The target is the protein with UniProt accession C3MJB8: MRIKNKIKKRIIELIELAYITARKGDLELAREYIKLAEMYSRKGRIKIPLKYKRMFCRKCYTPLITGVTERRRIRSKILIRTCLICNWQRRYVLSRNKGSNKEN

The starting antibody Fv, numbered sequentially along each chain, is: VH: EVQLLESGGDLVQPGGSLRLSCAASGFTFDDHAMSWVRQAPGKGLEWVSWISGSGFTTMYADSVKGRFTISRDNSQNTLYLQMNSLRVEDTAVYICAREDYDFYQKYYYFDHWGQGTLVTVSS VL: DIQMTQSPSSLSASVGDRVTITCRASQSIFSWLAWFQQKPGKAPKSLIYAASSRQSKVPTQFSGSGSGTDFTLTISSLQPEDFATYYCQQSSSTPLTFGGGTKVEIK

This is the structural model for those sequences.
């Protein structure tokens, strides 16, 4: 049995569940799902895939929902994401390989 | 080139079952959530079901809950819709739709659509 | 469920005309709205996401505006290939819901 594969699936499930929960308005429960996913990642030494890591605020663990919990702006080919809960910002350079954009 | 090709549409009687497939190519399939959307003849579009890129999370329209099951096989790049207890009102062209990559906040935005497969439910 | 009311249901226009199509949500959907085009017998083609952002390779005559409950798709100068049916779609919550469509016909 591949225990790391089961833990990775659980991490992804929790992050997906957190996003759906936050879109329903329950931000407190959504944050608890993210914290649990982070705990499984640390305990299992399993890196959260970048796609899922970008779905929530790294400072306050709130799922990022444009127009509700985050604001997005594009200035000079840079994407700026602002968490509206804690005001933490991340900057991403927009490039030809969109799926591999670096965090600024 | 992104391609989505639906198959499995047929004529079935009320109460029957049918399984639709959507073969995907030209992109990393498991990066994208997928939906089934249907269009009754001469009518507008109706969302049917959604599945996350991982396949772990699913959602259904109330009209199909308990009767339809969405699934995916990421090793075969294929989306499925199992339809049971079919009704006349399920008659439609069933279209698979790819959700855009969600890094750019394109959740529930579809960027590519298949041509569809016709399901006819009549006695 | 969020109802999407689209108007008009059809219109006739000539090449070069400015066309506006409206879509109203039964509750606020913020800017979580998409527009797409469908020609008879063809797959839908996505035009606008997030109310005002054009999808890649979408011609510049298409623009979207609005937020909250009221949204507009504008075709600034109608081209021969733009005769089609247009739909709005809310992306706020499941069930995802669509407007009833606007058929743009040649005059």
């Amino acid at each position: 049995m591949r225990i790391k594969n089961k833990i990775k699936k659980r991490i992804i499930e929790l992050i997906e569940l957190a996003y759906i929960t936050a879109r329903k308005g329950d931000l407190e429960l959504a944050r608890e799902y993210i914290k649990l996913a982070e705990m499984y990642s640390r305990k299992g030494r399993i890196k959260i895939p970048l796609k899922y890591k970008r779905m929530f605020c790294r400072k306050c663990y709130t799922p990022l929902i444009t127009g509700v919990t985050e604001r997005r702006r594009i200035r000079s080919k840079i994407l700026i994401r602002t968490c509206l809960i804690c005001n933490w910002q991340r900057r991403y350079v927009l490039s030809r390989n969109k799926g591999s954009n670096k965090e600024n | 080139e992104v391609q989505l090709l639906e198959s499995g549409g047929d004529l079935v009687q009320p109460g029957g079952s049918l399984r639709l497939s959507c073969a995907a190519s030209g992109f990393t399939f498991d990066d994208h959530a997928m939906s089934w959307v249907r269009q009754a003849p001469g009518k507008g579009l109706e969302w049917v079901s959604w599945i996350s890129g991982s396949g772990f999370t699913t959602m259904y329209a109330d009209s199909v809950k308990g009767r339809f099951t969405i699934s995916r096989d990421n090793s075969q790049n294929t989306l499925y819709l199992q339809m049971n207890s079919l009704r006349v009102e399920d008659t439609a062209v069933y279209i698979c739709a790819r959700e855009d990559y969600d890094f750019y906040q394109k959740y529930y935005y579809f960027d590519h659509w298949g041509q569809g497969t016709l399901v006819t439910v009549s006695s | 469920d969020i109802q999407m009311t689209q108007s008009p249901s059809s219109l006739s226009a000539s090449v070069g005309d400015r066309v506006t199509i409206t879509c109203r949500a039964s509750q606020s959907i913020f800017s979580w709205l998409a527009w797409f085009q469908q020609k008879p017998g063809k797959a839908p083609k996505s035009l606008i996401y997030a109310a005002s952002s054009r999808q890649s390779k979408v011609p510049t005559q298409f623009s979207g505006s609005g937020s909250g409950t009221d949204f507009t798709l504008t075709i600034s100068s109608l081209q021969p290939e733009d005769f089609a049916t247009y739909y709005c779609q809310q992306s706020s919550s499941t069930p995802l819901t669509f407007g009833g469509g606007t058929k743009v016909e040649i005059k």

Every structure and outcome here comes from computation, and none has been measured in an experiment.

## Step 1: VH F56N

We begin with VH F56N, which is predicted to bind far more weakly than the start. The phenylalanine, in CDR-H2, lies against K9, I12 and E13 on a target helix. With asparagine, the antibody cannot be placed reliably, so we can only infer that a small polar group is a poor replacement for the ring.

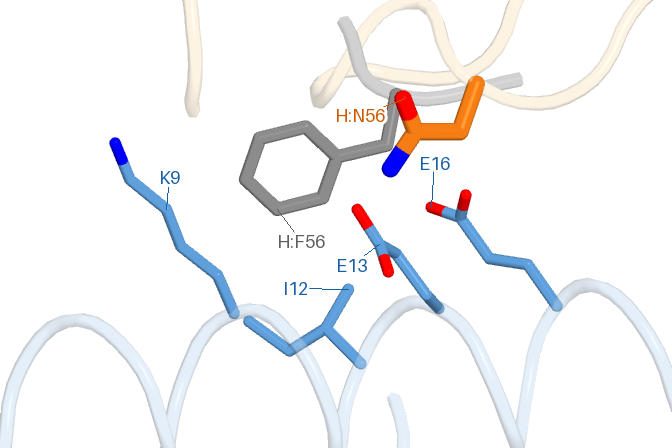
VH F56N beside target K9, I12, E13 and E16, with the old side chain gray, the new one orange and target residues blue. The close-ups each come from a single predicted structure, whose polar contacts are dashed; the text counts only contacts that most of the models share.

## Step 2: VH F56Y

With VH F56Y, predicted affinity rises, and this becomes the running best. Tyrosine covers target K9, I12 and E13 just as phenylalanine does. Either ring suits the isoleucine and the hydrocarbon stems of its charged neighbours. The hydroxyl may be comfortable near those charges, but no new contact accounts for the gain.

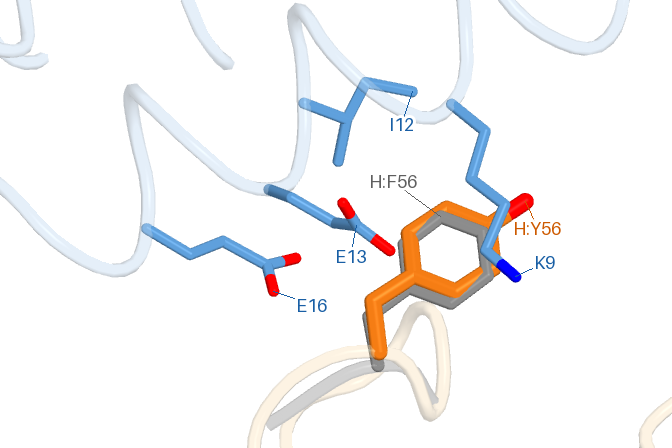
VH F56Y with target K9, I12, E13 and E16.

## Step 3: VL S56Y

VL S56Y, in CDR-L2, leaves predicted binding about the same. The serine has no consistent partner, and tyrosine only grazes target E103. The pose shifts, bringing VH F103 against target L94, but extra bulk at this fringe seems to offer little. We keep the serine.

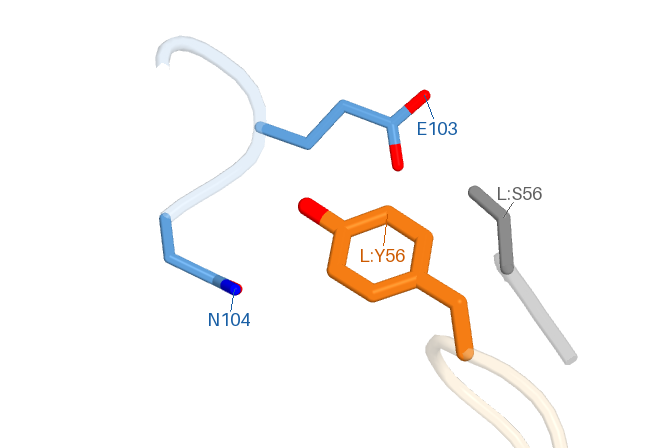
VL S56Y with target E103 and N104.

## Step 4: VL F30H

In CDR-L1, VL F30H comes out level with the running best in the prediction. Neither ring engages the target steadily. In a shifted pose, VH V2 and H32 reach target E103, and VH D31 forms a salt bridge with target K102, while VH Y56 loses target E13. The exchange brings no net benefit, and histidine is not carried forward.

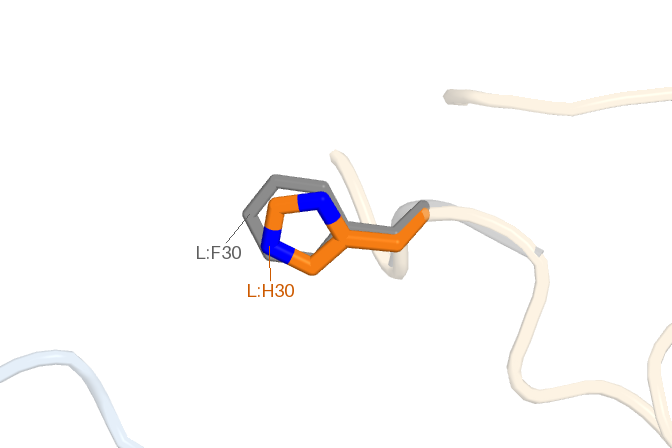
VL F30H, with the old binder laid onto the new pose and no target residue near enough to draw.

## Step 5: VL F30R

At the same position, VL F30R is predicted to bind more tightly and joins the running best. The pose adjusts, and arginine rests against V68 in a target loop, where phenylalanine had no steady contact in the previous running best. Its long, flexible chain may reach the loop more easily. No salt bridge appears, so we cannot simply credit the charge.

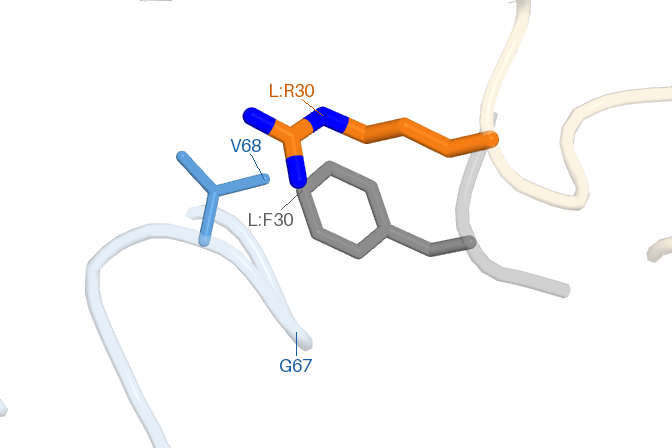
VL F30R with target G67 and V68.

## Step 6: VH Y56Q

The modelled interaction gets much weaker with VH Y56Q. Tyrosine's packing against target K9, I12 and E13 gives way to a complex with no dependable arrangement. Glutamine is longer than asparagine yet also fares badly, suggesting that reach cannot replace a broad aromatic face. Tyrosine stays.

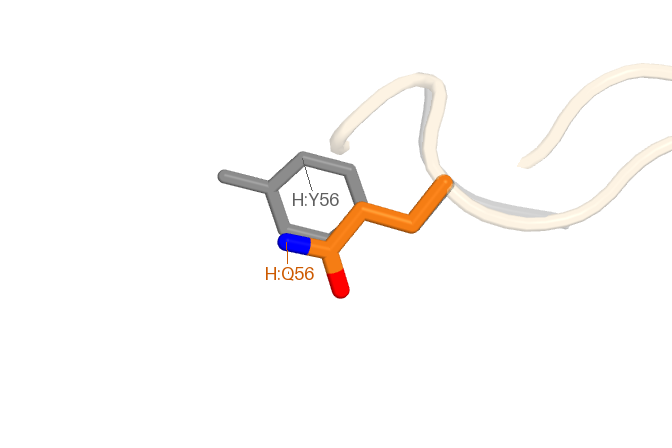
VH Y56Q, with the old binder overlaid on the new pose and no target residue within drawing range.

## Step 7: VL S91Y

Predicted affinity is essentially unchanged by VL S91Y. This CDR-L3 position makes a backbone hydrogen bond to target R23 with either side chain, which may explain its tolerance. Elsewhere, VH D102 gains a salt bridge to target K51 and VH Y104 meets target L94, while some VH packing on target E13, I20 and R72 disappears. The running best retains serine.

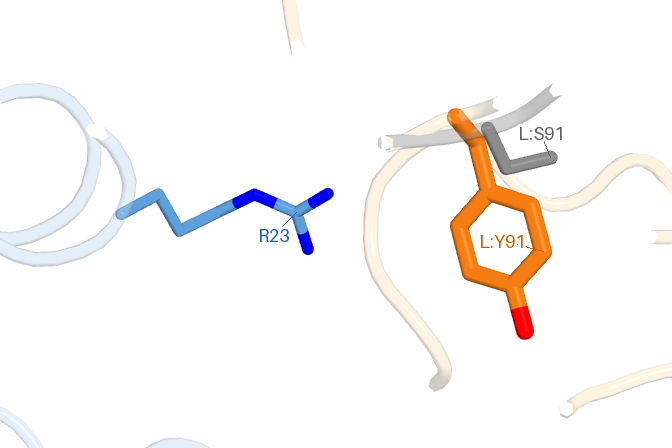
VL S91Y with target R23.

## Step 8: VH Y56D

VH Y56D comes out far behind in the prediction and is dropped. The antibody adopts a different pose, in which aspartate merely brushes target S76 instead of covering K9, I12 and E13. Losing the ring probably matters again, and a negative charge may also be unwelcome near target E13 and E16.

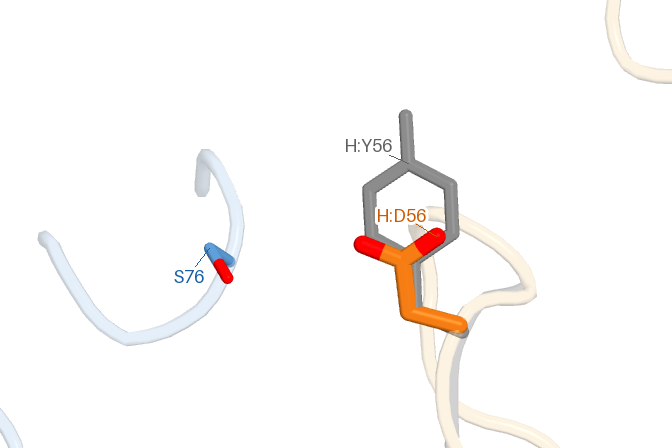
VH Y56D with target S76, the old binder laid onto the new pose.

## Step 9: VH K106G

Moving to CDR-H3, VH K106G is predicted to bind better, and we carry it forward. Lysine has no lasting target contact, whereas glycine makes a backbone hydrogen bond to target T66. Removing the side chain may let the loop settle closer, or relieve repulsion from a target rich in positive charge.

As the pose shifts, VH Y101 hydrogen-bonds to target R72, VH T57 packs against target E16, and VH Y104 trades packing on target R72 for L94. VH M59 and Y107 ease away from target I20 and Y19, respectively.

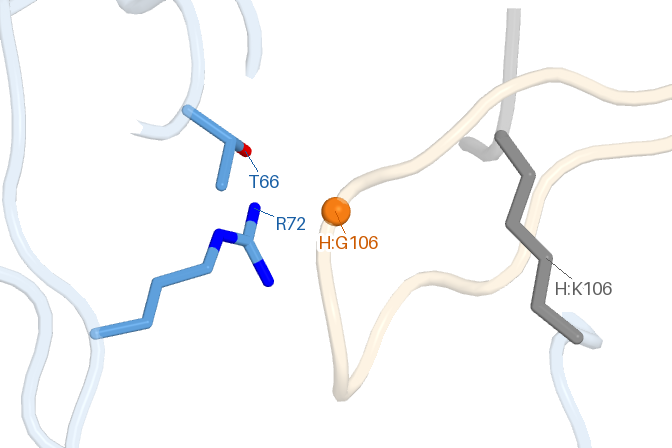
VH K106G with target T66 and R72, the old binder overlaid on the new pose.

## Step 10: VH D100H + VH Y107L + VL R30Y

Predicted affinity falls with VH D100H + VH Y107L + VL R30Y, so the running best stands. VH position 100 loses a faint contact with target N101, and leucine preserves the packing of VH Y107 on target T66. VL Y30 covers target G67 and V68, where arginine now meets only G67.

VH D31 gains a salt bridge to target K102, but VL W32 loses its hydrogen bond to the backbone of target T66. That loss could contribute, although we cannot blame any single substitution.

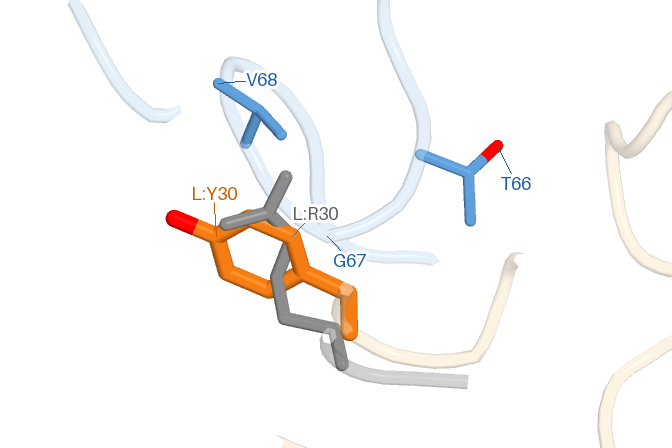
VL R30Y with target T66, G67 and V68.

## Step 11: VH M59D + Y104T + G106L

The combination VH M59D + Y104T + G106L is predicted to bind worse and is set aside. Aspartate gives up methionine's glancing contact with target I20. Threonine still hydrogen-bonds to target R72, but lies against target R54 and R81 instead of L94 and K98. Leucine packs against target Y19, and its backbone bond moves there from T66.

In the shifted pose, VH Y101 and F103 lose their hydrogen bonds to target R72. Despite gains elsewhere, the substitutions together appear to unseat CDR-H3.

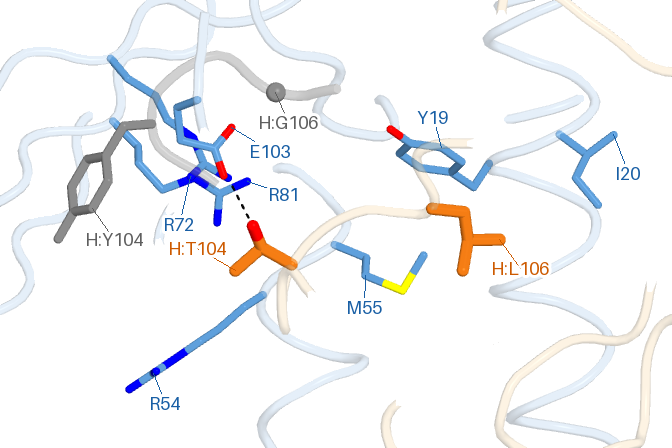
VH Y104T + G106L with target residues including Y19, R54, R72 and R81, the old binder laid onto the new pose.

## Step 12: VH M59E + VH Y104W + VL S92Y + VL L96Y

With VH M59E + VH Y104W + VL S92Y + VL L96Y, the modelled interaction gets stronger, giving a new running best. VH E59 lies along target I20 and forms a salt bridge with K24, perhaps using reach that aspartate lacks. VH W104 keeps the backbone bond to target R72 and spreads its larger ring system over target I74, K77, L79 and L94, a largely hydrophobic patch.

VL Y92 retains its backbone bond to target R23 and adds packing on V68. VL Y96 also hydrogen-bonds to R23, where leucine had no steady partner, and VL W32 gains target I65. Each substitution looks plausible, but the credit belongs to the set.

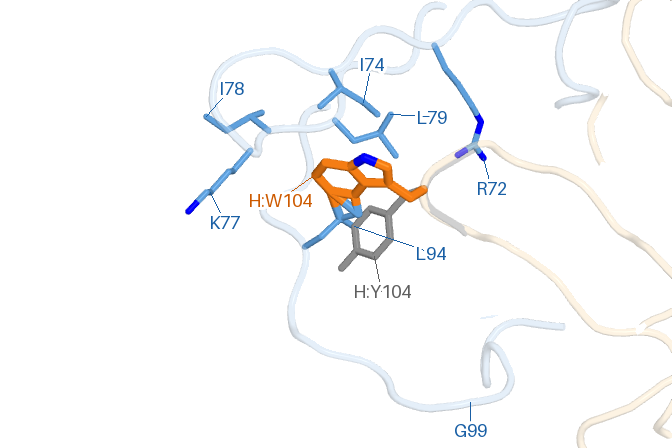
VH Y104W with target residues including R72, I74, K77, L79 and L94.

## Step 13: VH W50S + VH Y56N + VH F103M + VL S91W

VH W50S + VH Y56N + VH F103M + VL S91W is predicted to bind much more weakly, and none is kept. Serine loses tryptophan's contact with target I20, and asparagine touches target K9 and E13 but misses I12. Methionine keeps the backbone bond to target R72 while surrendering the packing on R54, L79, Y92 and L94. VL W91 preserves the backbone bond to target R23.

Stripping so much aromatic surface from VH is a likely cause, though only asparagine at position 56 has been tried alone.

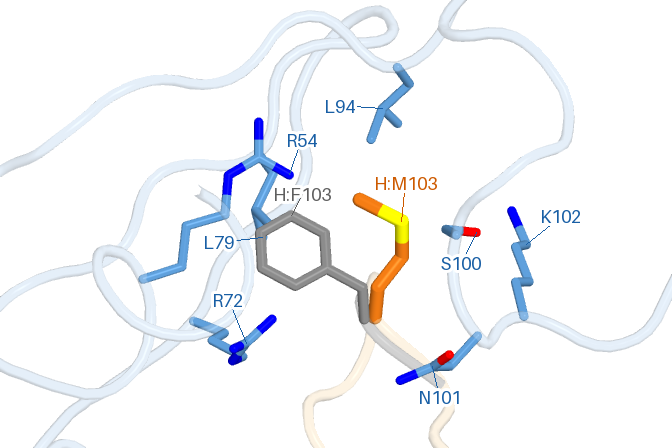
VH F103M with target residues including R54, R72, L79 and L94.

## Step 14: VH S54V + T57Q + E59F + G106D

Under VH S54V + T57Q + E59F + G106D, predicted affinity falls steeply, leaving the running best in place. Beforehand, VH S54 and T57 hydrogen-bond to target E16, VH E59 pairs with target K24, and VH G106 bonds to target T66. Afterwards, there is no trustworthy pose to inspect. Valine lacks the hydroxyl, phenylalanine lacks the charge, and aspartate is less flexible than glycine, but their effects cannot be separated.

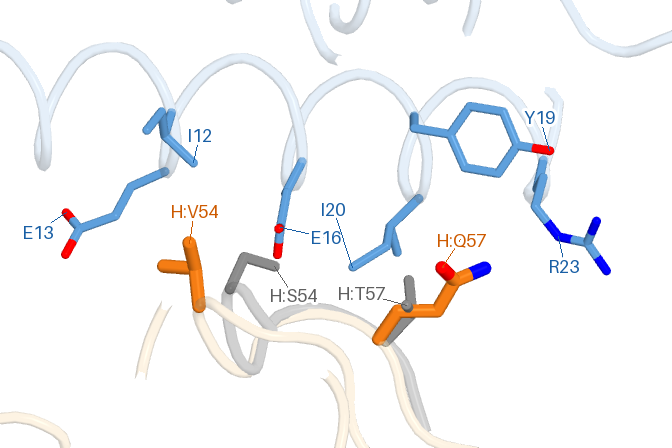
VH S54V + T57Q with target residues including E13, E16 and I20, the old binder overlaid on the new pose.

## What the predictions favor

The best design, from step 12, comes out far ahead of the start in the prediction. It carries VH F56Y + M59E + Y104W + K106G and VL F30R + S92Y + L96Y.

Its sequence is: VH: EVQLLESGGDLVQPGGSLRLSCAASGFTFDDHAMSWVRQAPGKGLEWVSWISGSGYTTEYADSVKGRFTISRDNSQNTLYLQMNSLRVEDTAVYICAREDYDFWQGYYYFDHWGQGTLVTVSS VL: DIQMTQSPSSLSASVGDRVTITCRASQSIRSWLAWFQQKPGKAPKSLIYAASSRQSKVPTQFSGSGSGTDFTLTISSLQPEDFATYYCQQSYSTPYTFGGGTKVEIK

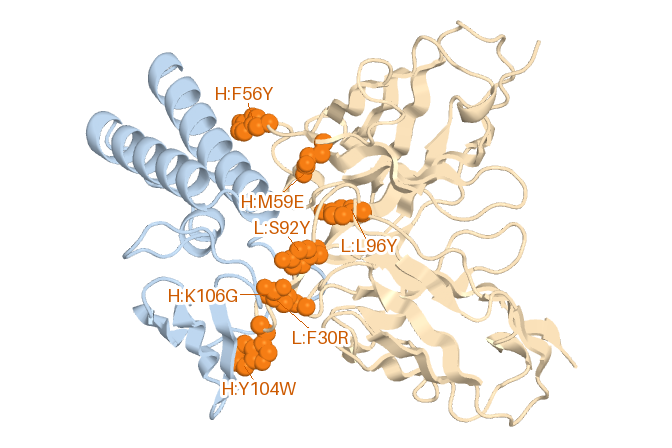
The whole final complex, with the target pale blue, the binder pale orange and side chains that differ from the start as orange spheres.

Along the target helix, the predictions favor an aromatic ring at VH 56, preferably tyrosine, over target I12. The best design also has hydroxyls at VH 52, 54 and 57 for target E16, tryptophan at VH 50 for I20, and glutamate at VH 59 for K24.

At the target strands, they favor large aromatics at VH 103 and 104, with backbone bonds to target R72, although this evidence comes from combined substitutions. Beside the target loop from T66 to V68, glycine at VH 106 and arginine at VL 30 each help individually. VL W32 also holds that loop, and tyrosines at VL 92 and 96 engage target V68 and R23.

Extra bulk at VL 56 or 91 brings no predicted benefit alone. Above all, the predictions argue against amide or acidic side chains at VH 56, and against combinations that strip away aromatic packing or disturb the partners of target E16 and R72.